# Sequence variants of an antibody Fv against a Roadblock/LAMTOR2 domain protein

The target is a Roadblock/LAMTOR2 domain-containing protein from Methanobacteriaceae.

Target sequence: MRPISEQICEVLEDMQERADIKESYVIRKDGLIFTSSNPHVKNQRIAAMSASLLEIGKKTLEDVGNDDLKRLLITGDKIQIIIMGFSSVALVCSMNSNTNTGMVFLRMKKAVEEIYDIMREAYGSDAI

Starting Fv, numbered sequentially along the heavy (H:) and light (L:) chains: VH: QITLKESGPTLVKPTQTLTLTCTVSGFSLTDSGIHWIRQPPGKALEWLGVIFTNGDARYNAAFMSRLTITKDNSKNQVVLTMNNMDPVDTATYYCARSQKGNDYFDYWGQGTLVTVSS VL: DIQMTQSPSSLSASVGDRVTITCKASQDIDPFLAWYQQKPGKAPKLLIYDASNRFTGVPDRFSGSGYGTDFTFTISSLQPEDIATYFCQQYSSPATTFGQGTKLEIK

Structure prediction before any mutation:
């Protein structure tokens, strides 16, 4: 009954409370933001760049070892970004450089499963 | 020094509503979630619910029909309200802190025993 | 809900002994498990988080290990002040659950 964007936003908020995550987004393959954890903070540039990085990562693993991309980790001195593709979308999380990315990966994996189920229930398997 | 302290009535009659207040010190409710956990005499701990840093609450499904958790960040207080008390609800009630990003409880209040009887 | 089964229920050991307590989860909880110490009439104290990390100020005789469904808590050399009930907590699912506890006594 509630809009899908609100349901997904709740998943993102819960994930951020349970993991050391600053911001999170669900983005489309075309690089547009589908849903953000904070509706007052939208960064279409991060979404577009993340979609492009996902495509490069997928191609790299295909060419090197005919393998599927699970996630990308981008580590800087101050921030880290993890990107996980699933179906027609991706989950993007930003965090501090000192954050335990292994623990964040585990929380993101669970959030991806919940988001996928929400989208599948609303649109059906064929649409996603 | 980080502290949490539960306050409220220690004796409640069946069908009445329990209201407990957790007063915190040494940290901000904008940086931490506050959980309510109870321990019936001689039994395992039961998680009741949480209020997150953003003010949203989540409840154990077994209790959500009669449970409300609210907070006032400026007063450093979190309030548990539990309706329709029954003798099986007799327990020690704790509030506990989880820092944002964690779901384990690094600091606990000392607990308050609530007895539900006629 | 994820059930946590702790063993043993009670344990008697001598000062200096190595003590081992286990928790088994009814489903995979990754490393999302904590261990607590609770003395009679007192609030629990956090000892170990994320299966293996000691909380600040916890003596290094306390340790934890495990991943998935099987978790172990160890006291390498039991001290008199370690008399307490010990229990685990899973926080993999939103509805966090606790083991029933292990009562540790000094013989």
């Amino acid at each position: 009954m509630r809009p899908i964007s609100e349901q997904i936003c709740e998943v993102l908020e819960d994930m951020q409370e349970r993991a050391d995550i600053k911001e999170s987004y669900v983005i489309r393959k075309d690089g547009l933001i589908f849903t953000s954890s904070n509706p007052h903070v939208k960064n279409q540039r991060i979404a577009a760049m993340s979609a492009s990085l996902l495509e490069i990562g997928k191609k790299t693993l295909e060419d090197v070892g005919n393998d599927d991309l699970k996630r990308l980790l981008i580590t800087g001195d101050k921030i880290q970004i993890i990107i996980m593709g699933f179906s027609s979308v991706a989950l993007v999380c930003s965090m501090n450089s000192n954050t335990n990315t292994g623990m964040v990966f585990l929380r993101m994996k669970k959030a991806v499963e919940e988001i996928y189920d929400i989208m599948r229930e609303a649109y059906g398997s064929d649409a996603i | 020094q980080i502290t949490l302290k539960e306050s409220g009535p220690t004796l409640v009659k069946p069908t009445q509503t329990l209201t407990l207040t957790c007063t915190v010190s040494g940290f901000s409710l904008t940086d931490s979630g506050i959980h309510w956990i109870r321990q019936p005499p001689g039994k395992a701990l039961e998680w009741l619910g949480v209020i997150f840093t953003n003010g949203d609450a989540r409840y154990n499904a077994a209790f959500m029909s009669r449970l409300t958790i609210t907070k006032d960040n400026s007063k450093n207080q979190v309030v548990l309200t539990m309706n329709n008390m029954d003798p099986v609800d007799t327990a020690t009630y704790y509030c506990a802190r989880s820092q944002k990003g964690n779901d384990y409880f690094d600091y606990w209040g000392q607990g308050t025993l609530v007895t539900v009887s006629s | 809900d994820i059930q946590m089964t702790q063993s043993p229920s009670s344990l008697s050991a001598s000062v200096g002994d190595r003590v081992t307590i286990t928790c088994k989860a009814s489903q995979d909880i990754d490393p999302f498990l904590a261990w607590y110490q609770q003395k009679p009439g007192k609030a629990p104290k956090l000892l170990i988080y994320d299966a293996s990390n000691r909380f600040t100020g916890v003596p290094d005789r306390f340790s934890g290990s495990g991943y998935g469904t099987d978790f172990t808590f160890t006291i390498s050399s039991l001290q008199p002040e370690d008399i307490a009930t010990y229990f685990c907590q899973q926080y993999s699912s939103p509805a966090t659950t606790f083991g029933q506890g292990t009562k540790l006594e000094i013989k």

All structures and mutation effects here are inferred from computational predictions, and none has been measured.

## H:G101->Y

Where H:G101->Y is made, the Fv's predicted affinity drops steeply. In the starting design, which is our initial template, this CDR-H3 glycine forms a backbone-to-backbone hydrogen bond with target E17. The tyrosine variant has no reliably modelled binding pose.

Backbones that close together leave little room for a side chain, so the ring probably keeps the loop from seating. The template keeps its glycine.

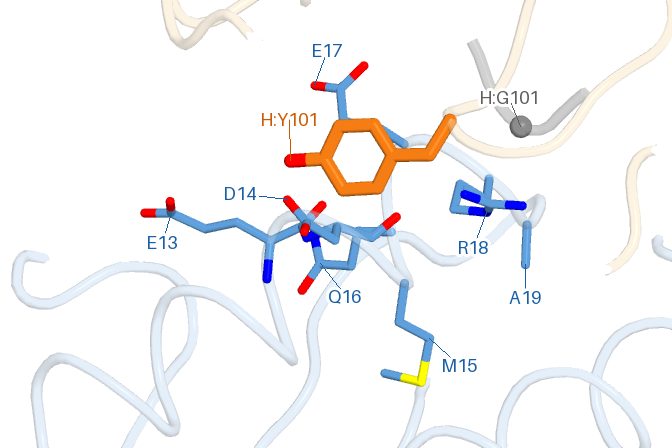
H:G101->Y laid onto the template's pose near target E13 to A19, with the old residue in gray, the new one in orange and target residues in blue. Each close-up shows one of several predicted models, with close polar atoms joined by dashes; the description keeps to bonds found in a majority of the models.

## H:T53->H

Once H:T53->H is introduced, the modelled interaction with the target weakens sharply. The CDR-H2 threonine hydrogen-bonds to target E17 through its backbone and its side chain. With histidine, the Fv cannot be placed on the target with any certainty.

Histidine can also donate a hydrogen bond, but its ring is bulkier and puts the donor farther out, which likely spoils the fit to the glutamate. Threonine stays.

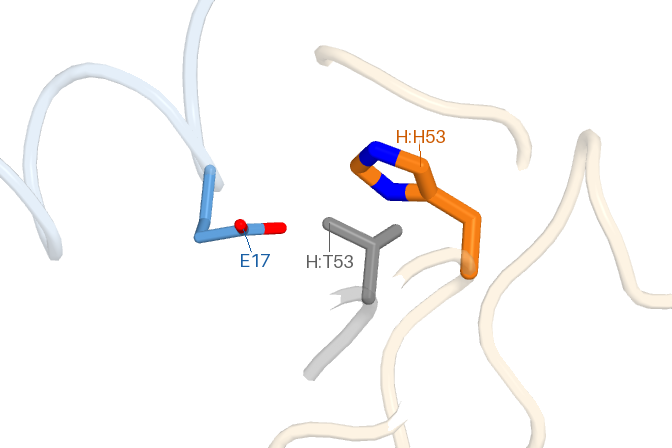
H:T53->H, shown with target E17.

## L:D30->I

The expected effect of L:D30->I on affinity is strongly detrimental. This CDR-L1 aspartate rests against target L106, so isoleucine might look like a natural partner, yet the variant gives no trustworthy pose.

The leucine contact does not explain that. The aspartate's charge may suit nearby target K110, or a branched side chain may distort the loop. The mutation is dropped.

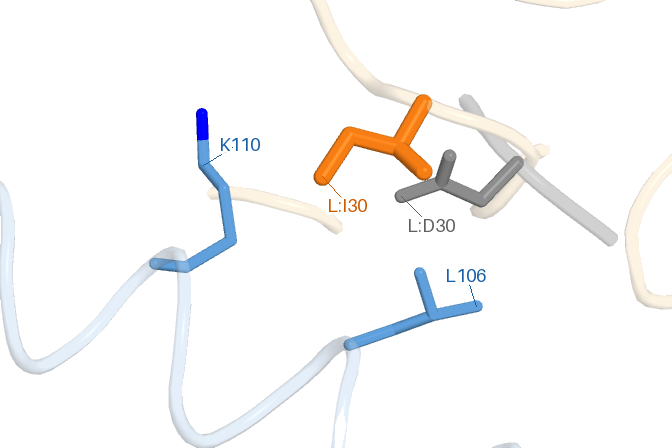
L:D30->I, shown with target L106 and K110.

## L:S92->D

With L:S92->D, the complex is predicted to form about as readily as before. The CDR-L3 serine hydrogen-bonds to target K110, while its backbone bonds to target R107. Aspartate keeps the backbone bond, lies against K110 and forms a salt bridge with it.

Elsewhere, H:F52 gains contact with target D14 and H:R58 pairs with target E13, but H:T53 loses its backbone bond to target E17. Surface salt bridges often barely repay the cost of shedding water, which may be why nothing is gained overall. The template is unchanged.

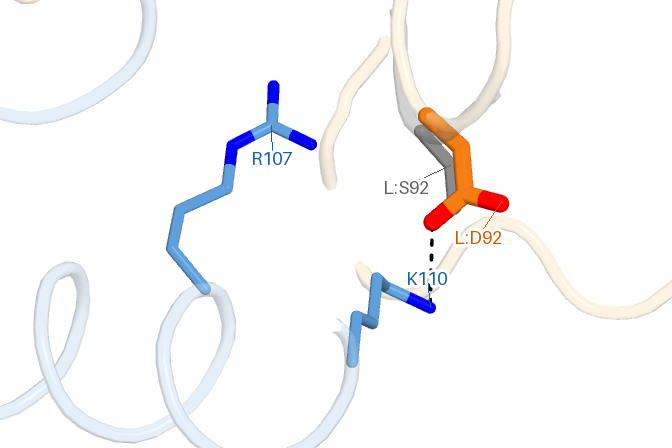
L:S92->D, shown with target R107 and K110.

## H:D103->Y

The H:D103->Y variant's computed binding is far weaker than the template's. The CDR-H3 aspartate sits against target R18 and forms salt bridges with target R18 and R107. After the mutation, no dependable pose emerges.

A compact carboxylate suits a spot where arginines converge. Tyrosine removes that charge and adds bulk, and either could account for the loss. Aspartate is retained.

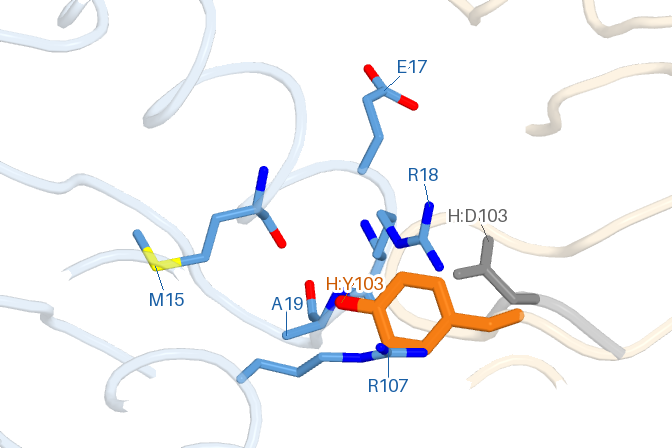
H:D103->Y laid onto the template's pose, with target residues including R18 and R107.

## H:F52->W

Where H:F52->W is made, predicted affinity climbs. Phenylalanine at this CDR-H2 position leans on target E17. Tryptophan keeps that contact, extends it to target R18 and hydrogen-bonds to target D14. Nearby, H:R58 gains a salt bridge with target E13, and H:T53 gives up its backbone bond to E17.

Those neighboring shifts also appear with L:S92->D, without a net benefit, so the indole itself is the likelier cause. It offers a broader face and an NH donor that phenylalanine lacks. This variant becomes the template.

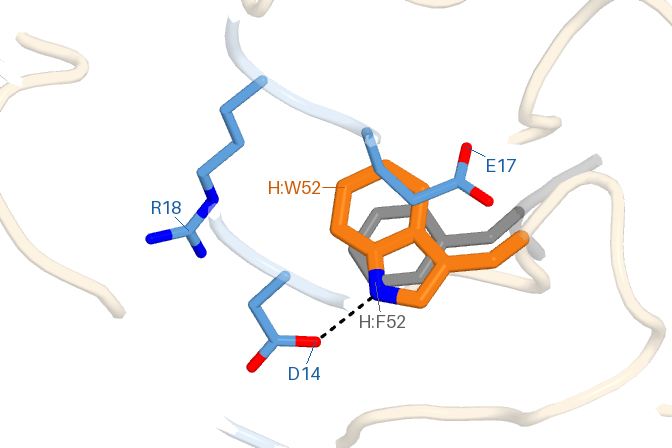
H:F52->W, shown with target D14, E17 and R18.

## H:R58->K

Once H:R58->K is introduced, the modelled interaction persists essentially unaltered. The CDR-H2 arginine forms salt bridges with target E13 and D14, whereas lysine makes no lasting contact with the target. H:W52 also loses its bond to D14, while H:T53 recovers its backbone bond to target E17.

These particular salt bridges therefore look dispensable. A mobile positive charge may be enough to complement the target's acidic helix, and the recovered bond may compensate too. The template keeps arginine.

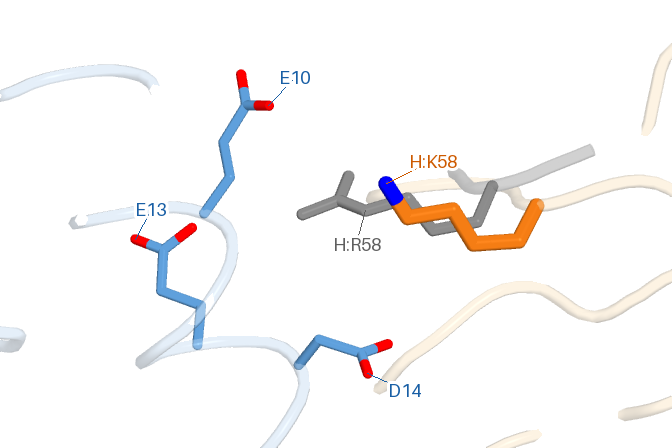
H:R58->K, shown with target E10, E13 and D14.

## H:W52->R

The expected effect of H:W52->R on affinity is detrimental. Arginine still lies against target E17 and replaces tryptophan's hydrogen bond to target D14 with a salt bridge. However, the packing against target R18 gives way to a close approach of positive charges. H:R58 loses its bridge to target E13, and H:T53 regains its backbone bond to E17.

Repulsion from R18 and the missing aromatic face plausibly outweigh the new ion pair. Tryptophan stays.

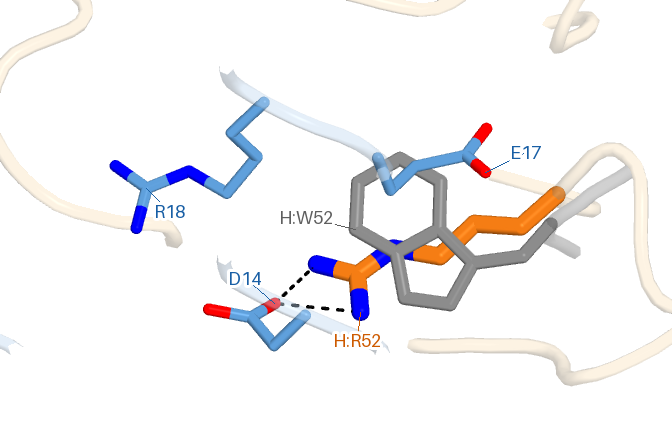
H:W52->R, shown with target D14, E17 and R18.

## L:P94->L

With L:P94->L, the complex is predicted to form more readily. Both proline and leucine at this CDR-L3 position rest against target R18, and the only added contact is H:R58 settling against target D14.

So small a change in contacts does not fully explain the gain. Leucine may cover the aliphatic stretch of R18 better, or removing proline may let the loop relax. The new template carries H:F52->W/L:P94->L.

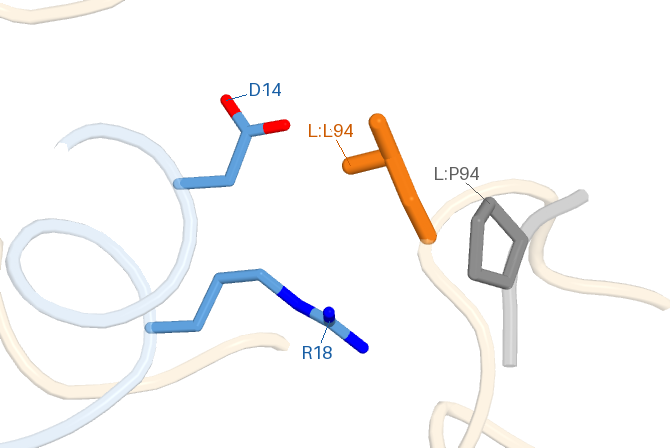
L:P94->L, shown with target D14 and R18.

## H:R58->N

The H:R58->N variant's computed binding is much weaker than the template's. Here the arginine lies along target E10 and D14 and forms salt bridges with target E13 and D14. With asparagine, the binding pose becomes uncertain.

Lysine is tolerated on the previous template even without those bridges. This suggests that what matters is a long, positively charged side chain near the acidic patch, and asparagine is short and neutral. Arginine remains.

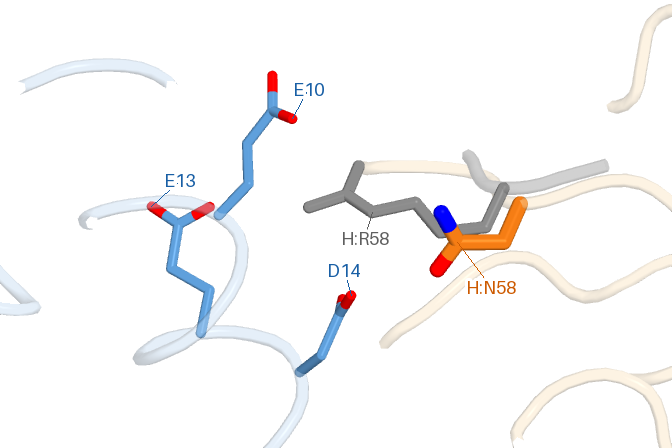
H:R58->N, shown with target E10, E13 and D14.

## H:N54->K

Where H:N54->K is made, predicted affinity is roughly preserved. This CDR-H2 asparagine only grazes target E13 and E17, and lysine does the same.

Although the glutamates are close, no salt bridge appears, perhaps because the lysine stays mostly in solvent. The mutation is not carried forward.

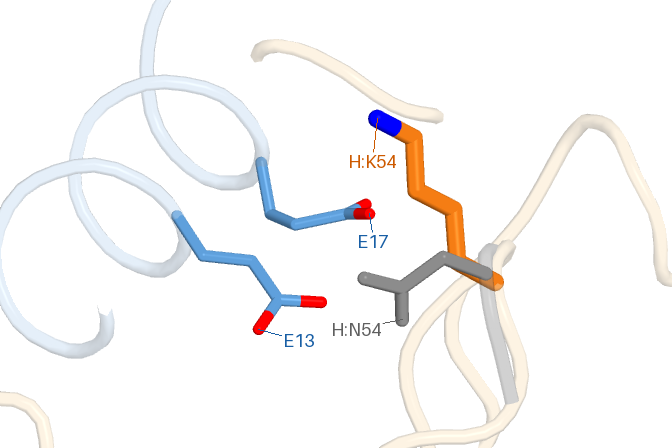
H:N54->K, shown with target E13 and E17.

## H:Q99->K

Once H:Q99->K is introduced, the modelled interaction stays much as it is. Glutamine and lysine at this CDR-H3 position each have only marginal contact with target E17.

The added charge seems too peripheral to find a partner. The template keeps glutamine.

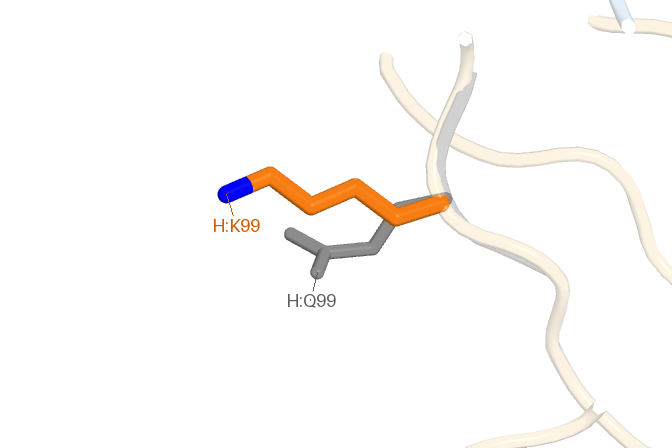
H:Q99->K, with no target residue near enough to be drawn.

## H:G101->I

The expected effect of H:G101->I on affinity is severely detrimental. The template's glycine still pairs its backbone with that of target E17, and isoleucine, like tyrosine, leaves the Fv without a credible pose.

An aromatic and an aliphatic replacement fare alike, which points to a lack of space or to a backbone conformation that favors glycine. Smaller replacements are untested. Glycine stays.

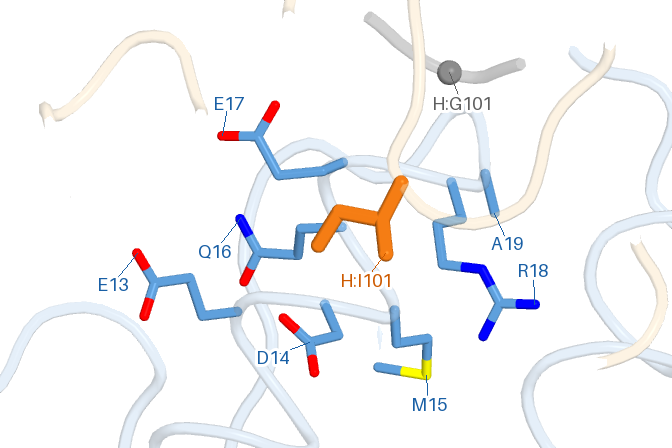
H:G101->I laid onto the template's pose near target E13 to A19.

## L:Y91->W

With L:Y91->W, the complex is predicted to form far less readily. This CDR-L3 tyrosine uses its backbone to hydrogen-bond to target R18 and R107. Tryptophan preserves those bonds and adds packing against R107, but L:D50 in CDR-L2 loses touch with target M103.

The contacts alone hardly explain such a large drop. The bigger ring may push neighboring loops out of position. Tyrosine is retained.

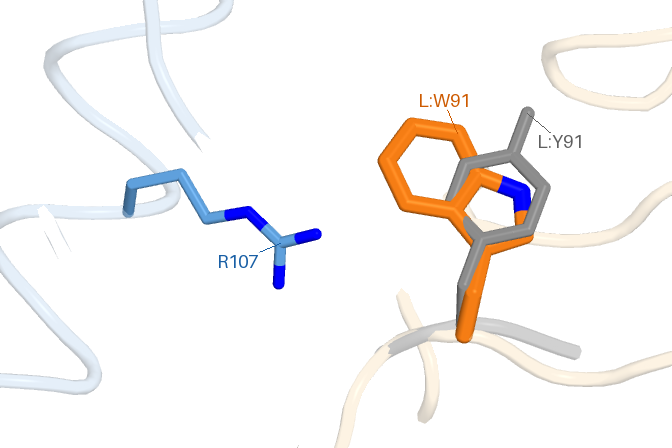
L:Y91->W, shown with target R107.

## L:S93->A

The L:S93->A variant's computed binding is on par with the template's. Serine and alanine make the same backbone hydrogen bond from CDR-L3 to target R18.

That bond does not involve the hydroxyl, which is presumably why removing it costs so little. The template keeps serine.

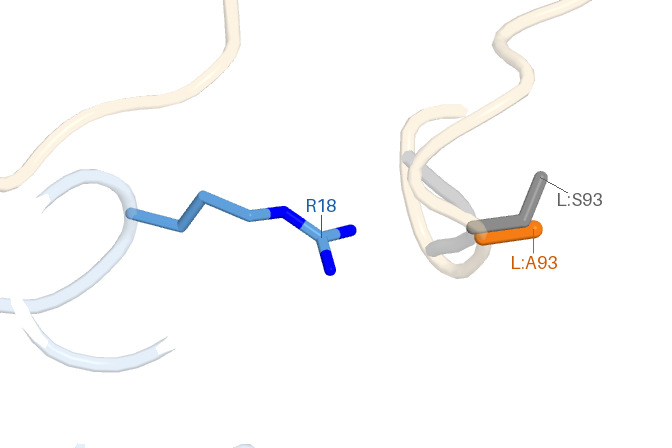
L:S93->A, shown with target R18.

## L:F32->T

Where L:F32->T is made, predicted affinity plunges. The CDR-L1 phenylalanine nestles against target M103, L106 and R107. Threonine scarcely reaches M103 and R107, and neighboring L:P31 loses its own contact with M103.

A small polar side chain probably cannot cover this largely hydrophobic helix face as the ring does. Phenylalanine stays.

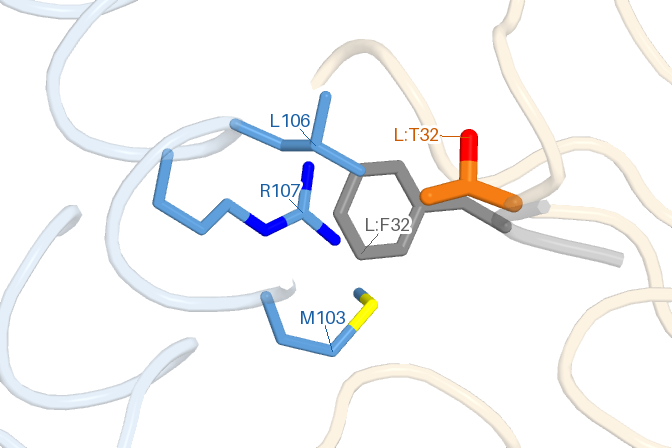
L:F32->T, shown with target M103, L106 and R107.

## The best design: H:F52->W/L:P94->L

The top-ranked design carries H:F52->W/L:P94->L. Its interface is modelled with confidence, and its predicted binding is far stronger than that of the starting Fv.

Final Fv: VH: QITLKESGPTLVKPTQTLTLTCTVSGFSLTDSGIHWIRQPPGKALEWLGVIWTNGDARYNAAFMSRLTITKDNSKNQVVLTMNNMDPVDTATYYCARSQKGNDYFDYWGQGTLVTVSS VL: DIQMTQSPSSLSASVGDRVTITCKASQDIDPFLAWYQQKPGKAPKLLIYDASNRFTGVPDRFSGSGYGTDFTFTISSLQPEDIATYFCQQYSSLATTFGQGTKLEIK

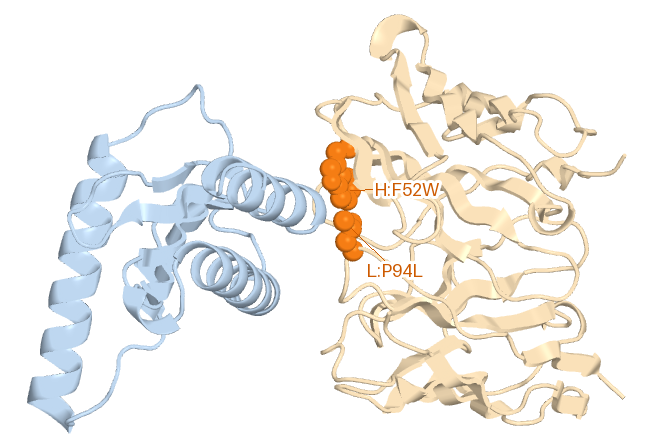
The whole final complex, with the target in pale blue, the Fv in pale orange and the side chains of H:W52 and L:L94 as orange spheres.

## What this target wants from a binder

Along the target helix bearing E10, E13, D14 and E17, the predictions favor tryptophan at H:52, where it can both pack and donate a hydrogen bond. They also favor the small hydroxyl-bearing threonine at H:53, a long positive side chain at H:58, and glycine at H:101, where the backbones meet.

Around target R18 and R107, they favor aspartate at H:103, leucine over proline at L:94, and tyrosine over tryptophan at L:91. CDR-L3 works largely through its backbone here, and it tolerates aspartate at L:92 or alanine at L:93. Against target M103 and L106, the preferred residues are the aromatic phenylalanine at L:32 and aspartate over isoleucine at L:30.

The changes to avoid, by these predictions, are extra bulk at H:53, H:101 or L:91, loss of charge at H:58, H:103 or L:30, a small polar residue at L:32, and a positive charge at H:52 beside target R18. Adding lysine at the fringe, at H:54 or H:99, is not expected to help.